Side-chain preferences of a nanobody against a cupin domain protein from Eubacteriales

Target sequence: MYKYAGKILDLPLDTENNFIENSEKRIVFGPNGRFWDNNVMRSFTLHPMVKSVVHSHKWSHLMICLYGQGQFVVGDDVVDVEQGVWAYIPPDVPHYFVNHSEDKDFTFLCIVPPEGEVNPLQPL

Starting nanobody: QLQLVESGGGLVQAGGSLRLSCTASGSTDDMGWFRQGPGKEREFVAVISGSHGYTFYVDSVKGRFTISRDNAKNTLYLQMNSLKSEDTAVYYCAASVGGKAGFKYWGKGTRVTVSS

This is the structural model for those sequences.
Amino acid sequence: MYKYAGKILDLPLDTENNFIENSEKRIVFGPNGRFWDNNVMRSFTLHPMVKSVVHSHKWSHLMICLYGQGQFVVGDDVVDVEQGVWAYIPPDVPHYFVNHSEDKDFTFLCIVPPEGEVNPLQPL
Amino acid sequence: QLQLVESGGGLVQAGGSLRLSCTASGSTDDMGWFRQGPGKEREFVAVISGSHGYTFYVDSVKGRFTISRDNAKNTLYLQMNSLKSEDTAVYYCAASVGGKAGFKYWGKGTRVTVSS
Repeated sequence: MYKYAGKILDLPLDTENNFIENSEKRIVFGPNGRFWDNNVMRSFTLHPMVKSVVHSHKWSHLMICLYGQGQFVVGDDVVDVEQGVWAYIPPDVPHYFVNHSEDKDFTFLCIVPPEGEVNPLQPL
Repeated sequence: QLQLVESGGGLVQAGGSLRLSCTASGSTDDMGWFRQGPGKEREFVAVISGSHGYTFYVDSVKGRFTISRDNAKNTLYLQMNSLKSEDTAVYYCAASVGGKAGFKYWGKGTRVTVSS
């Protein structure tokens, strides 16, 4: 097997820095031996009926849906999301993510700068 | 239908303080304040999460504004200190409810004017 390729689901769960309850988080690319020093690509799988906690911060998100369906709430807008949908979430805009399915997972990629790889719900 | 009613707006000198209130007619999840200044688009000011009460602010108001809520009274507050002329806007209360994504419910707004 080529050593720099693999399935996202075989990557380790990040349980230490996952701010979304009832979800799975994995670091796909980023610093610390993950081939991308200037950004972090996270994979999030939201289990059925998960709603993340609303928050805002000074960094942006680049979002791409891989599987399932859900919504990205961005400011006063709601984006319906399915496989292949992308979204940009600007800095200083409240946002959160919703899987409104009763029985299916919702999986998306989220790219942030390295300073965005923190728990946004922790006070500074 | 959930109703939101803001109060507490008015005319205030720069450097002064003002406290806005927003009373909801029923239970809410997330609540927040948005504002629209003259000739500008509506912008986010502050939000408080329904779960655990986490708070977040647009950078320009950090350290000056404090959002809080009293769930027993269904009331949201915005304490605004060290007011600046750029804070002049109509301030809107917004809320979500369980089972619906997004801030679906909005008040009619309360006007804040900061004079120099």

Residues were numbered sequentially along each chain, without an antibody numbering scheme. The site combined target strand residues, including M49, K51, Q71 and Y96, with loop residues such as V53 to S56, K58, D76, P94, P120 and L121. In the starting model, binder D29 and D30 formed salt bridges with target K51, binder R42 with target D76, and binder D59 with target K58. The binder's F44, V47, Y54 and F56 lay against the target loops.

All structures were predictions, and each effect was computed from them rather than measured. Every mutant was made from, and compared with, the reference, meaning the best nanobody up to that point.

1. G102W was predicted to be very harmful. Binder G102, in CDR3, had made a backbone hydrogen bond to target Y96, and with tryptophan there the nanobody could not be placed reliably. Glycine has no side chain, so the bulky indole probably lacked room against the target strands.

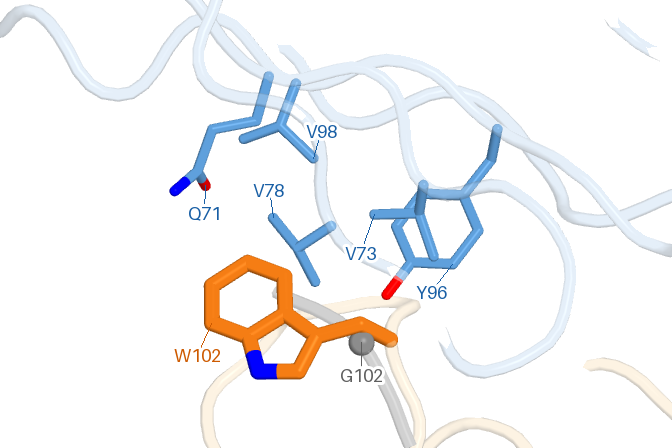
G102W overlaid on the reference pose, with the old residue gray, the new one orange and target Q71, V73, V78, Y96 and V98 blue. The close-ups each come from a single predicted structure, whose polar contacts are dashed; some don't hold up in repeat predictions, and the text doesn't count them.

2. S49I made the modelled interaction much weaker. The serine, in CDR2, had only grazed target V53 and V54, and the mutant had no dependable binding geometry. Isoleucine might seem a good partner for two valines, but its branched side chain may have been too large for the gap.

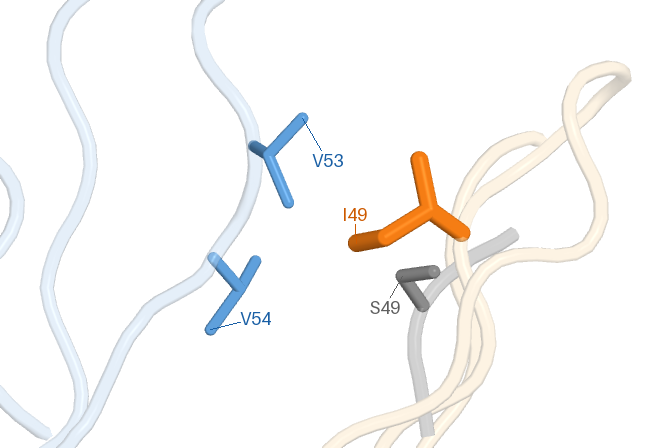
S49I beside target V53 and V54.

3. F56Y brought a large predicted loss. Binder F56, just past CDR2, had spanned two target segments, touching V54, H55 and S56 in one and P120 and L121 in the other. The mutant's placement was uncertain. Tyrosine adds only a hydroxyl, which suggested a niche with little tolerance for extra length or polarity.

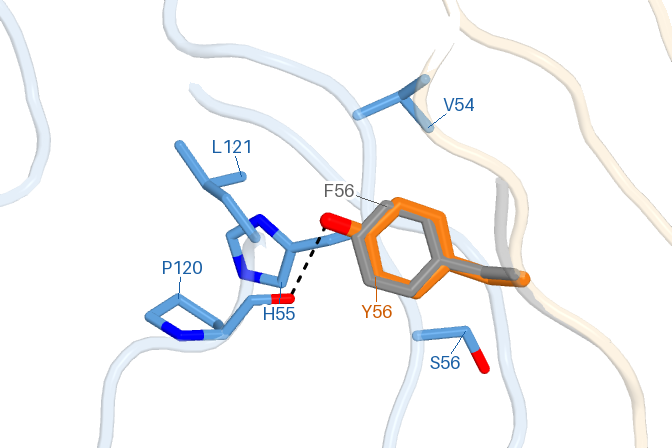
F56Y among target V54, H55, S56, P120 and L121.

4. With Y54K, predicted binding was sharply reduced. The CDR2 tyrosine had rested on target L121, and no convincing complex emerged with lysine. A flexible, charged chain was probably a poor replacement for a broad ring covering a leucine.

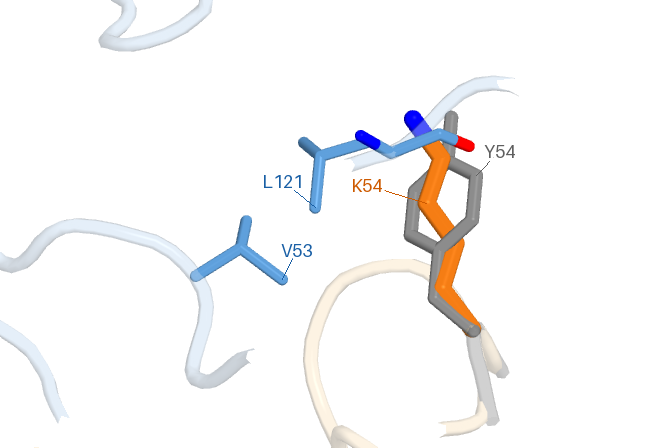
Y54K overlaid on the reference pose near target V53 and L121.

5. Y54R and G102R together were predicted to weaken binding greatly. The original residues had supplied packing against target L121 and a hydrogen bond to target Y96, respectively, whereas the arginines could not be located with confidence. Both put charge near largely nonpolar surfaces, but this mutant alone could not apportion the loss.

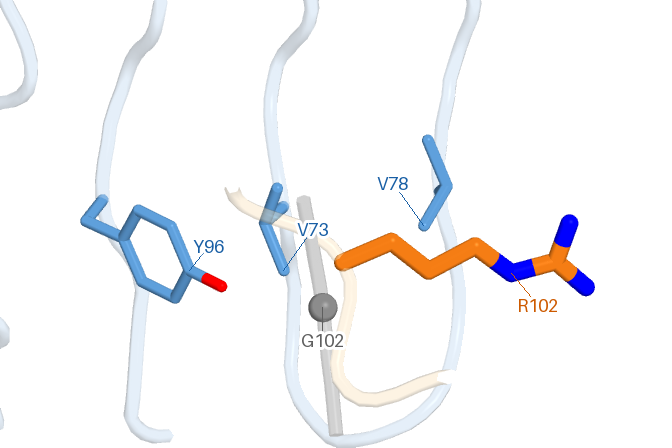
G102R near target V73, V78 and Y96.

6. V47I with S51Y gave a much weaker modelled interaction. Binder V47 had sat against target V54, while S51 in CDR2 had lightly brushed target V53. The mutant found no well-defined position. Both substitutions added volume beside one target loop, so crowding was plausible, though neither was tested alone.

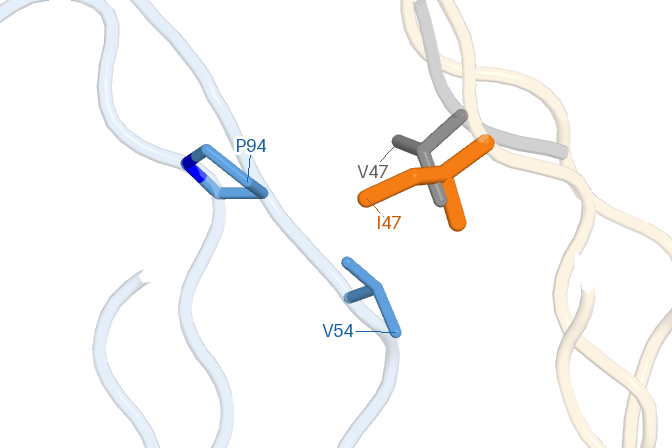
V47I with target V54 and P94.

7. Y54R alone was predicted to be strongly harmful. As with lysine, replacing the ring that covered target L121 left no trustworthy complex, consistent with a preference for an aromatic surface over a positive charge. This substitution was sufficient for a loss like that of mutant 5, so the separate effect of G102R remained unknown.

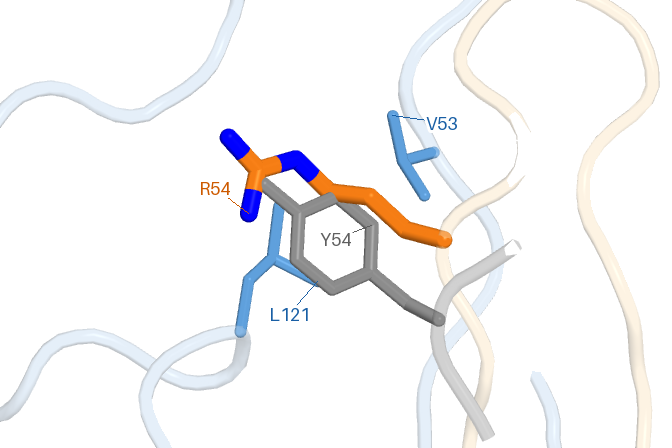
Y54R near target V53 and L121.

8. S96M greatly reduced predicted binding. Binder S96, near the start of CDR3, had made only marginal contact with target Y96, and the mutant's orientation was unresolved. The old contact explained little, although the longer methionine may have crowded the interface or disturbed the loop.

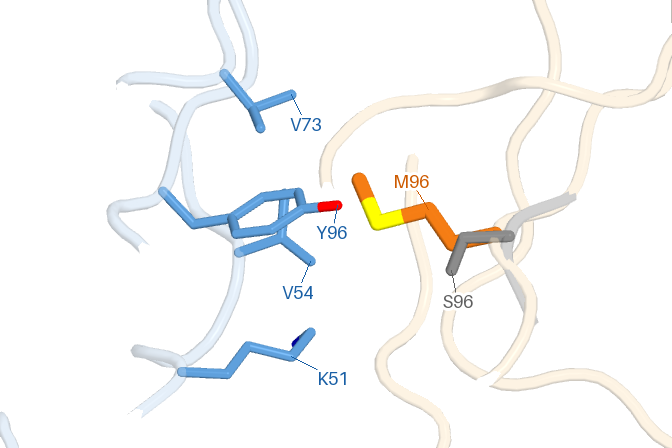
S96M overlaid on the reference pose with target K51, V54, V73 and Y96.

9. For G102T, the predicted loss was large. The reference's backbone hydrogen bond to target Y96 gave way to an uncertain arrangement of the two proteins. Threonine is far smaller than tryptophan, so even a modest side chain seemed unwelcome, perhaps because the loop needed backbone angles that glycine adopts most easily.

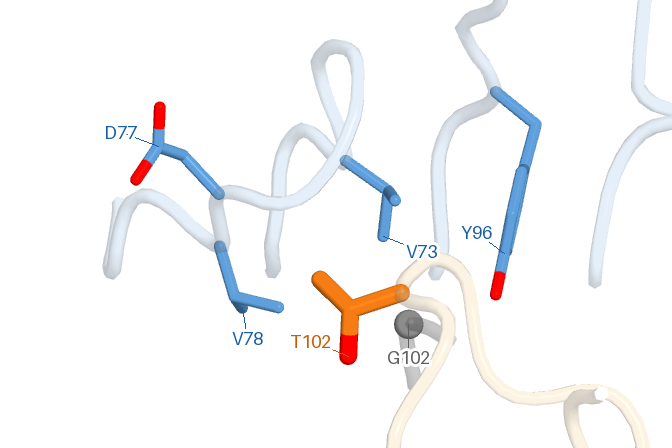
G102T overlaid on the reference pose near target V73, D77, V78 and Y96.

10. A101F plus F103T was predicted to be very harmful. In CDR3, A101 had skimmed target Q71, V73, V78, Y96 and V98, and F103 had just reached target G75. No reliable complex was obtained. A ring at binder position 101 could have been too bulky, or losing the ring at 103 could have unsettled the loop.

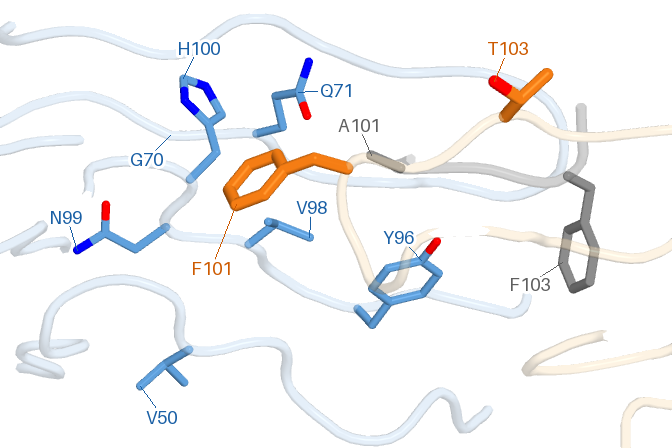
A101F and F103T overlaid on the reference pose, with target residues including Q71, Y96, V98 and H100.

11. F103N weakened the modelled interaction severely. The phenylalanine's slight contact with target G75 hardly explained why the mutant could not be positioned with any certainty. The ring may instead have supported CDR3 from within the nanobody, a role that a small polar amide would fill poorly.

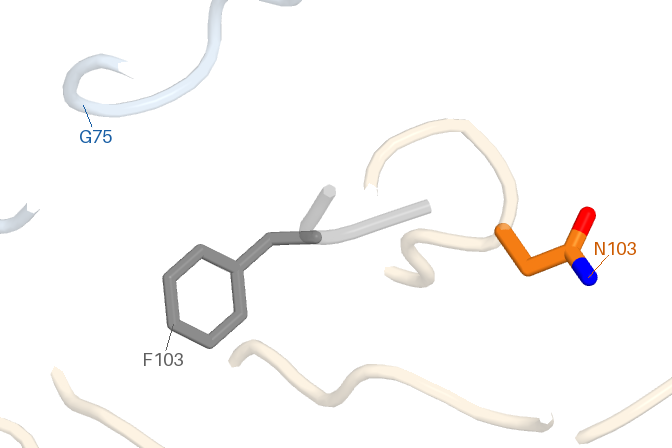
F103N overlaid on the reference pose beside target G75.

12. A101Y combined with G102L produced a large predicted loss. Two small binder residues had lain along the target strands, with G102 hydrogen-bonded to target Y96, and their larger replacements yielded no credible docking arrangement. The result fitted a shortage of space, without isolating either substitution. The starting nanobody was still the reference.

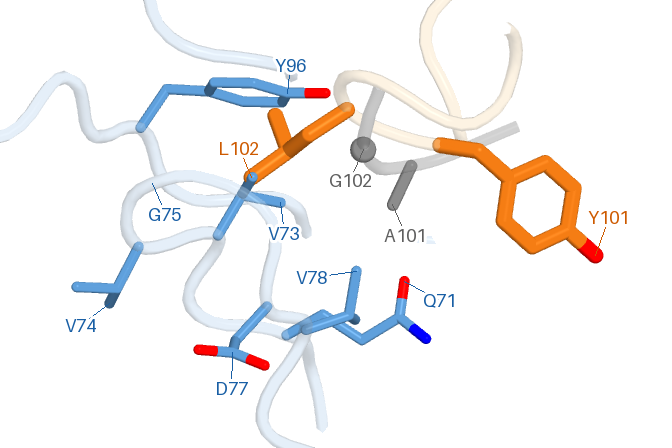
A101Y and G102L overlaid on the reference pose near target Q71, V73, V78 and Y96.

13. G99L improved predicted binding. This CDR3 glycine had lacked any consistent target contact, whereas leucine packed against target M49, a pairing that probably buried nonpolar surface on both sides. Elsewhere, binder F34 gained contact with target G75 and binder A101 with target Q71, while binder F44 lost target S56 and binder V58 lost target D92. The benefit may therefore have included a small resettling of the interface. This mutant became the reference.

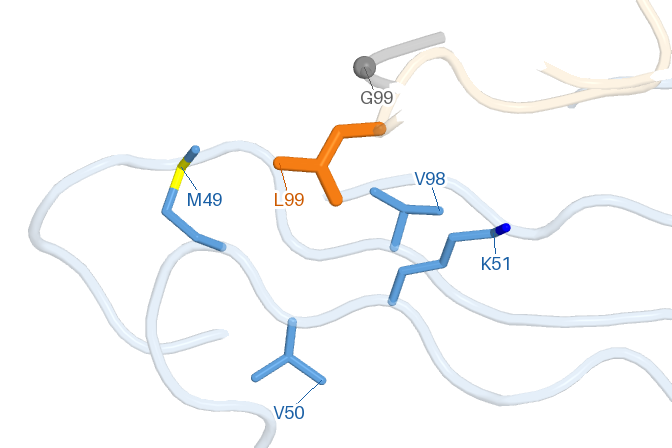
G99L with target M49, V50, K51 and V98.

14. K100V with A101G was predicted to strengthen binding. Binder K100 had only grazed target Y96, but valine lay against target Q71 and H100. At binder position 101, alanine's packing against target Q71 and V98 was exchanged for a glycine backbone hydrogen bond to Q71. Removing the methyl may have let the backbone approach while valine supplied compact packing, although neither substitution could be credited alone. The gain came despite losing the salt bridge from binder D29 to target K51 and the hydrogen bond from binder G102 to target Y96. Both substitutions joined G99L in the reference.

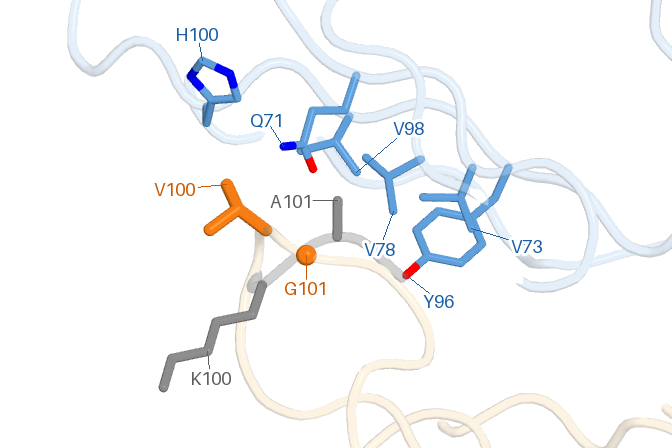
K100V and A101G with target Q71, V73, V78, Y96, V98 and H100.

15. After G102Y, the modelled interaction was far weaker. Binder G102 had by then made only light contact with target Q71, V73, V78 and Y96, yet tyrosine left the complex poorly defined. Since the hydrogen bond was already absent from the reference, glycine's value more likely lay in its size or backbone freedom, as the tryptophan and threonine mutants had also suggested.

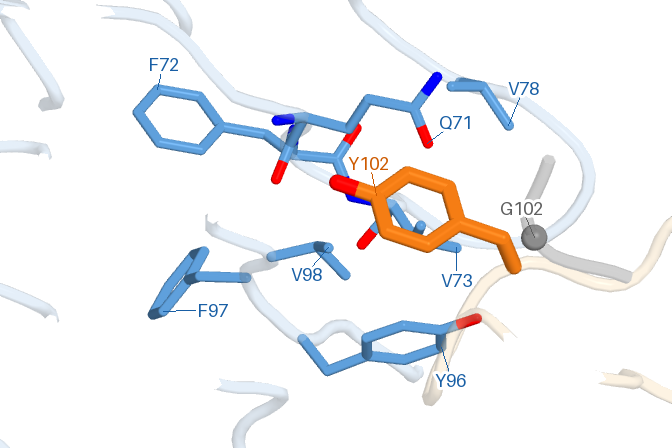
G102Y overlaid on the reference pose near target Q71, V73, V78, Y96 and V98.

16. D30Y together with S51K reduced predicted binding by a wide margin. Binder D30, in CDR1, had paired with target K51 and touched target V54, while binder S51 had scarcely reached target V53. The mutant had no secure placement. Removing an acid and adding a base near a target lysine may have spoiled the charge match, but the two effects were not separated.

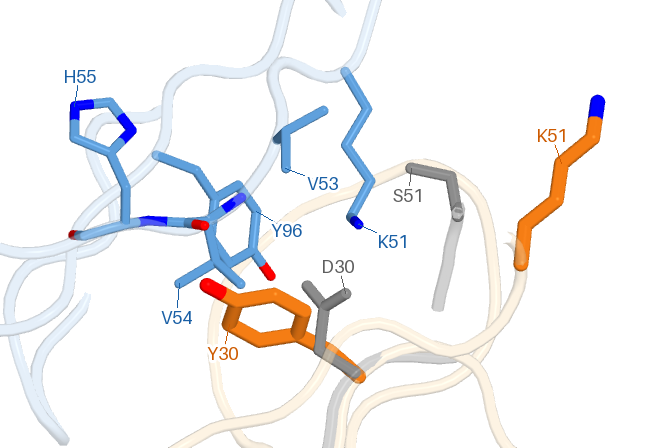
D30Y and S51K overlaid on the reference pose with target K51, V53, V54, H55 and Y96.

17. F56Y with S96I was predicted to be highly harmful. Binder Y56 kept the contacts with target V54, H55 and S56, lost L121, and gained both packing against P120 and a hydrogen bond to its backbone. Binder I96 packed against target Y96, which serine had only brushed. These contacts did not readily explain the loss, although F56Y alone had also fared badly in mutant 3. A new hydrogen bond need not repay the cost of burying a polar group. The reference stayed unchanged.

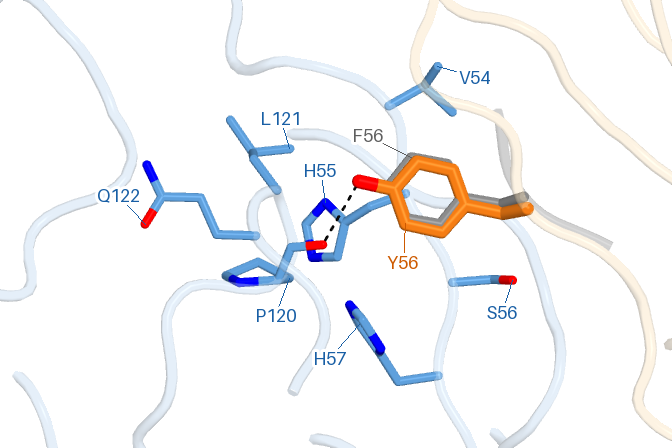
F56Y among target V54, H55, S56, P120 and L121.

The best design overall was mutant 14, carrying G99L, K100V and A101G. Its predicted binding was much stronger than that of the starting nanobody, and its interface was modelled with moderate confidence.

Final sequence: QLQLVESGGGLVQAGGSLRLSCTASGSTDDMGWFRQGPGKEREFVAVISGSHGYTFYVDSVKGRFTISRDNAKNTLYLQMNSLKSEDTAVYYCAASVGLVGGFKYWGKGTRVTVSS

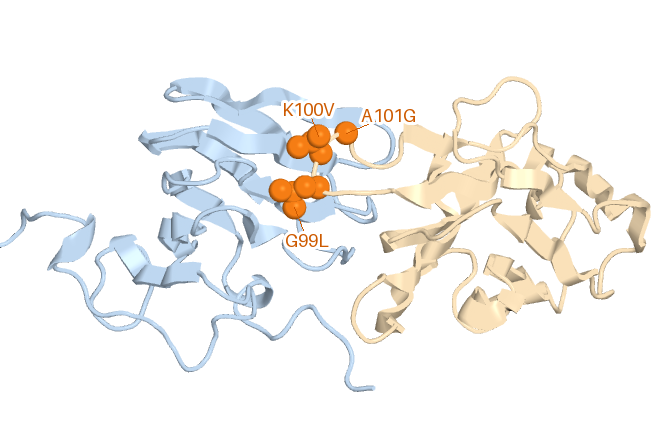
The whole final complex, with the target pale blue, the binder pale orange and the side chains that differ from the start as orange spheres.

Against this target, the predictions favored a CDR3 with two aliphatic side chains followed by two glycines. Binder L99 covered target M49 and K51, binder V100 met target Q71 and H100, and binder G101 offered its backbone to target Q71, with G102 lying close to the strands. At the target loops they favored keeping the binder's aromatic residues, Y54 against target V53, L121 and L124, and F56 against target V54, H55, S56 and L121.

The best model also retained complementary charges, with binder D30, R42 and D59 facing target K51, D76 and K58, respectively. Binder F34, F44, V47 and W106 added packing, though none of these seven positions was tested on its own. The predictions argued against a side chain at binder position 102, a positive charge at 54, a hydroxyl on the ring at 56, bulky replacements for S49 or S96, and a small polar residue in place of F103. Overall, they favored adding nonpolar contact near target M49 while keeping the closely apposed binder residues small.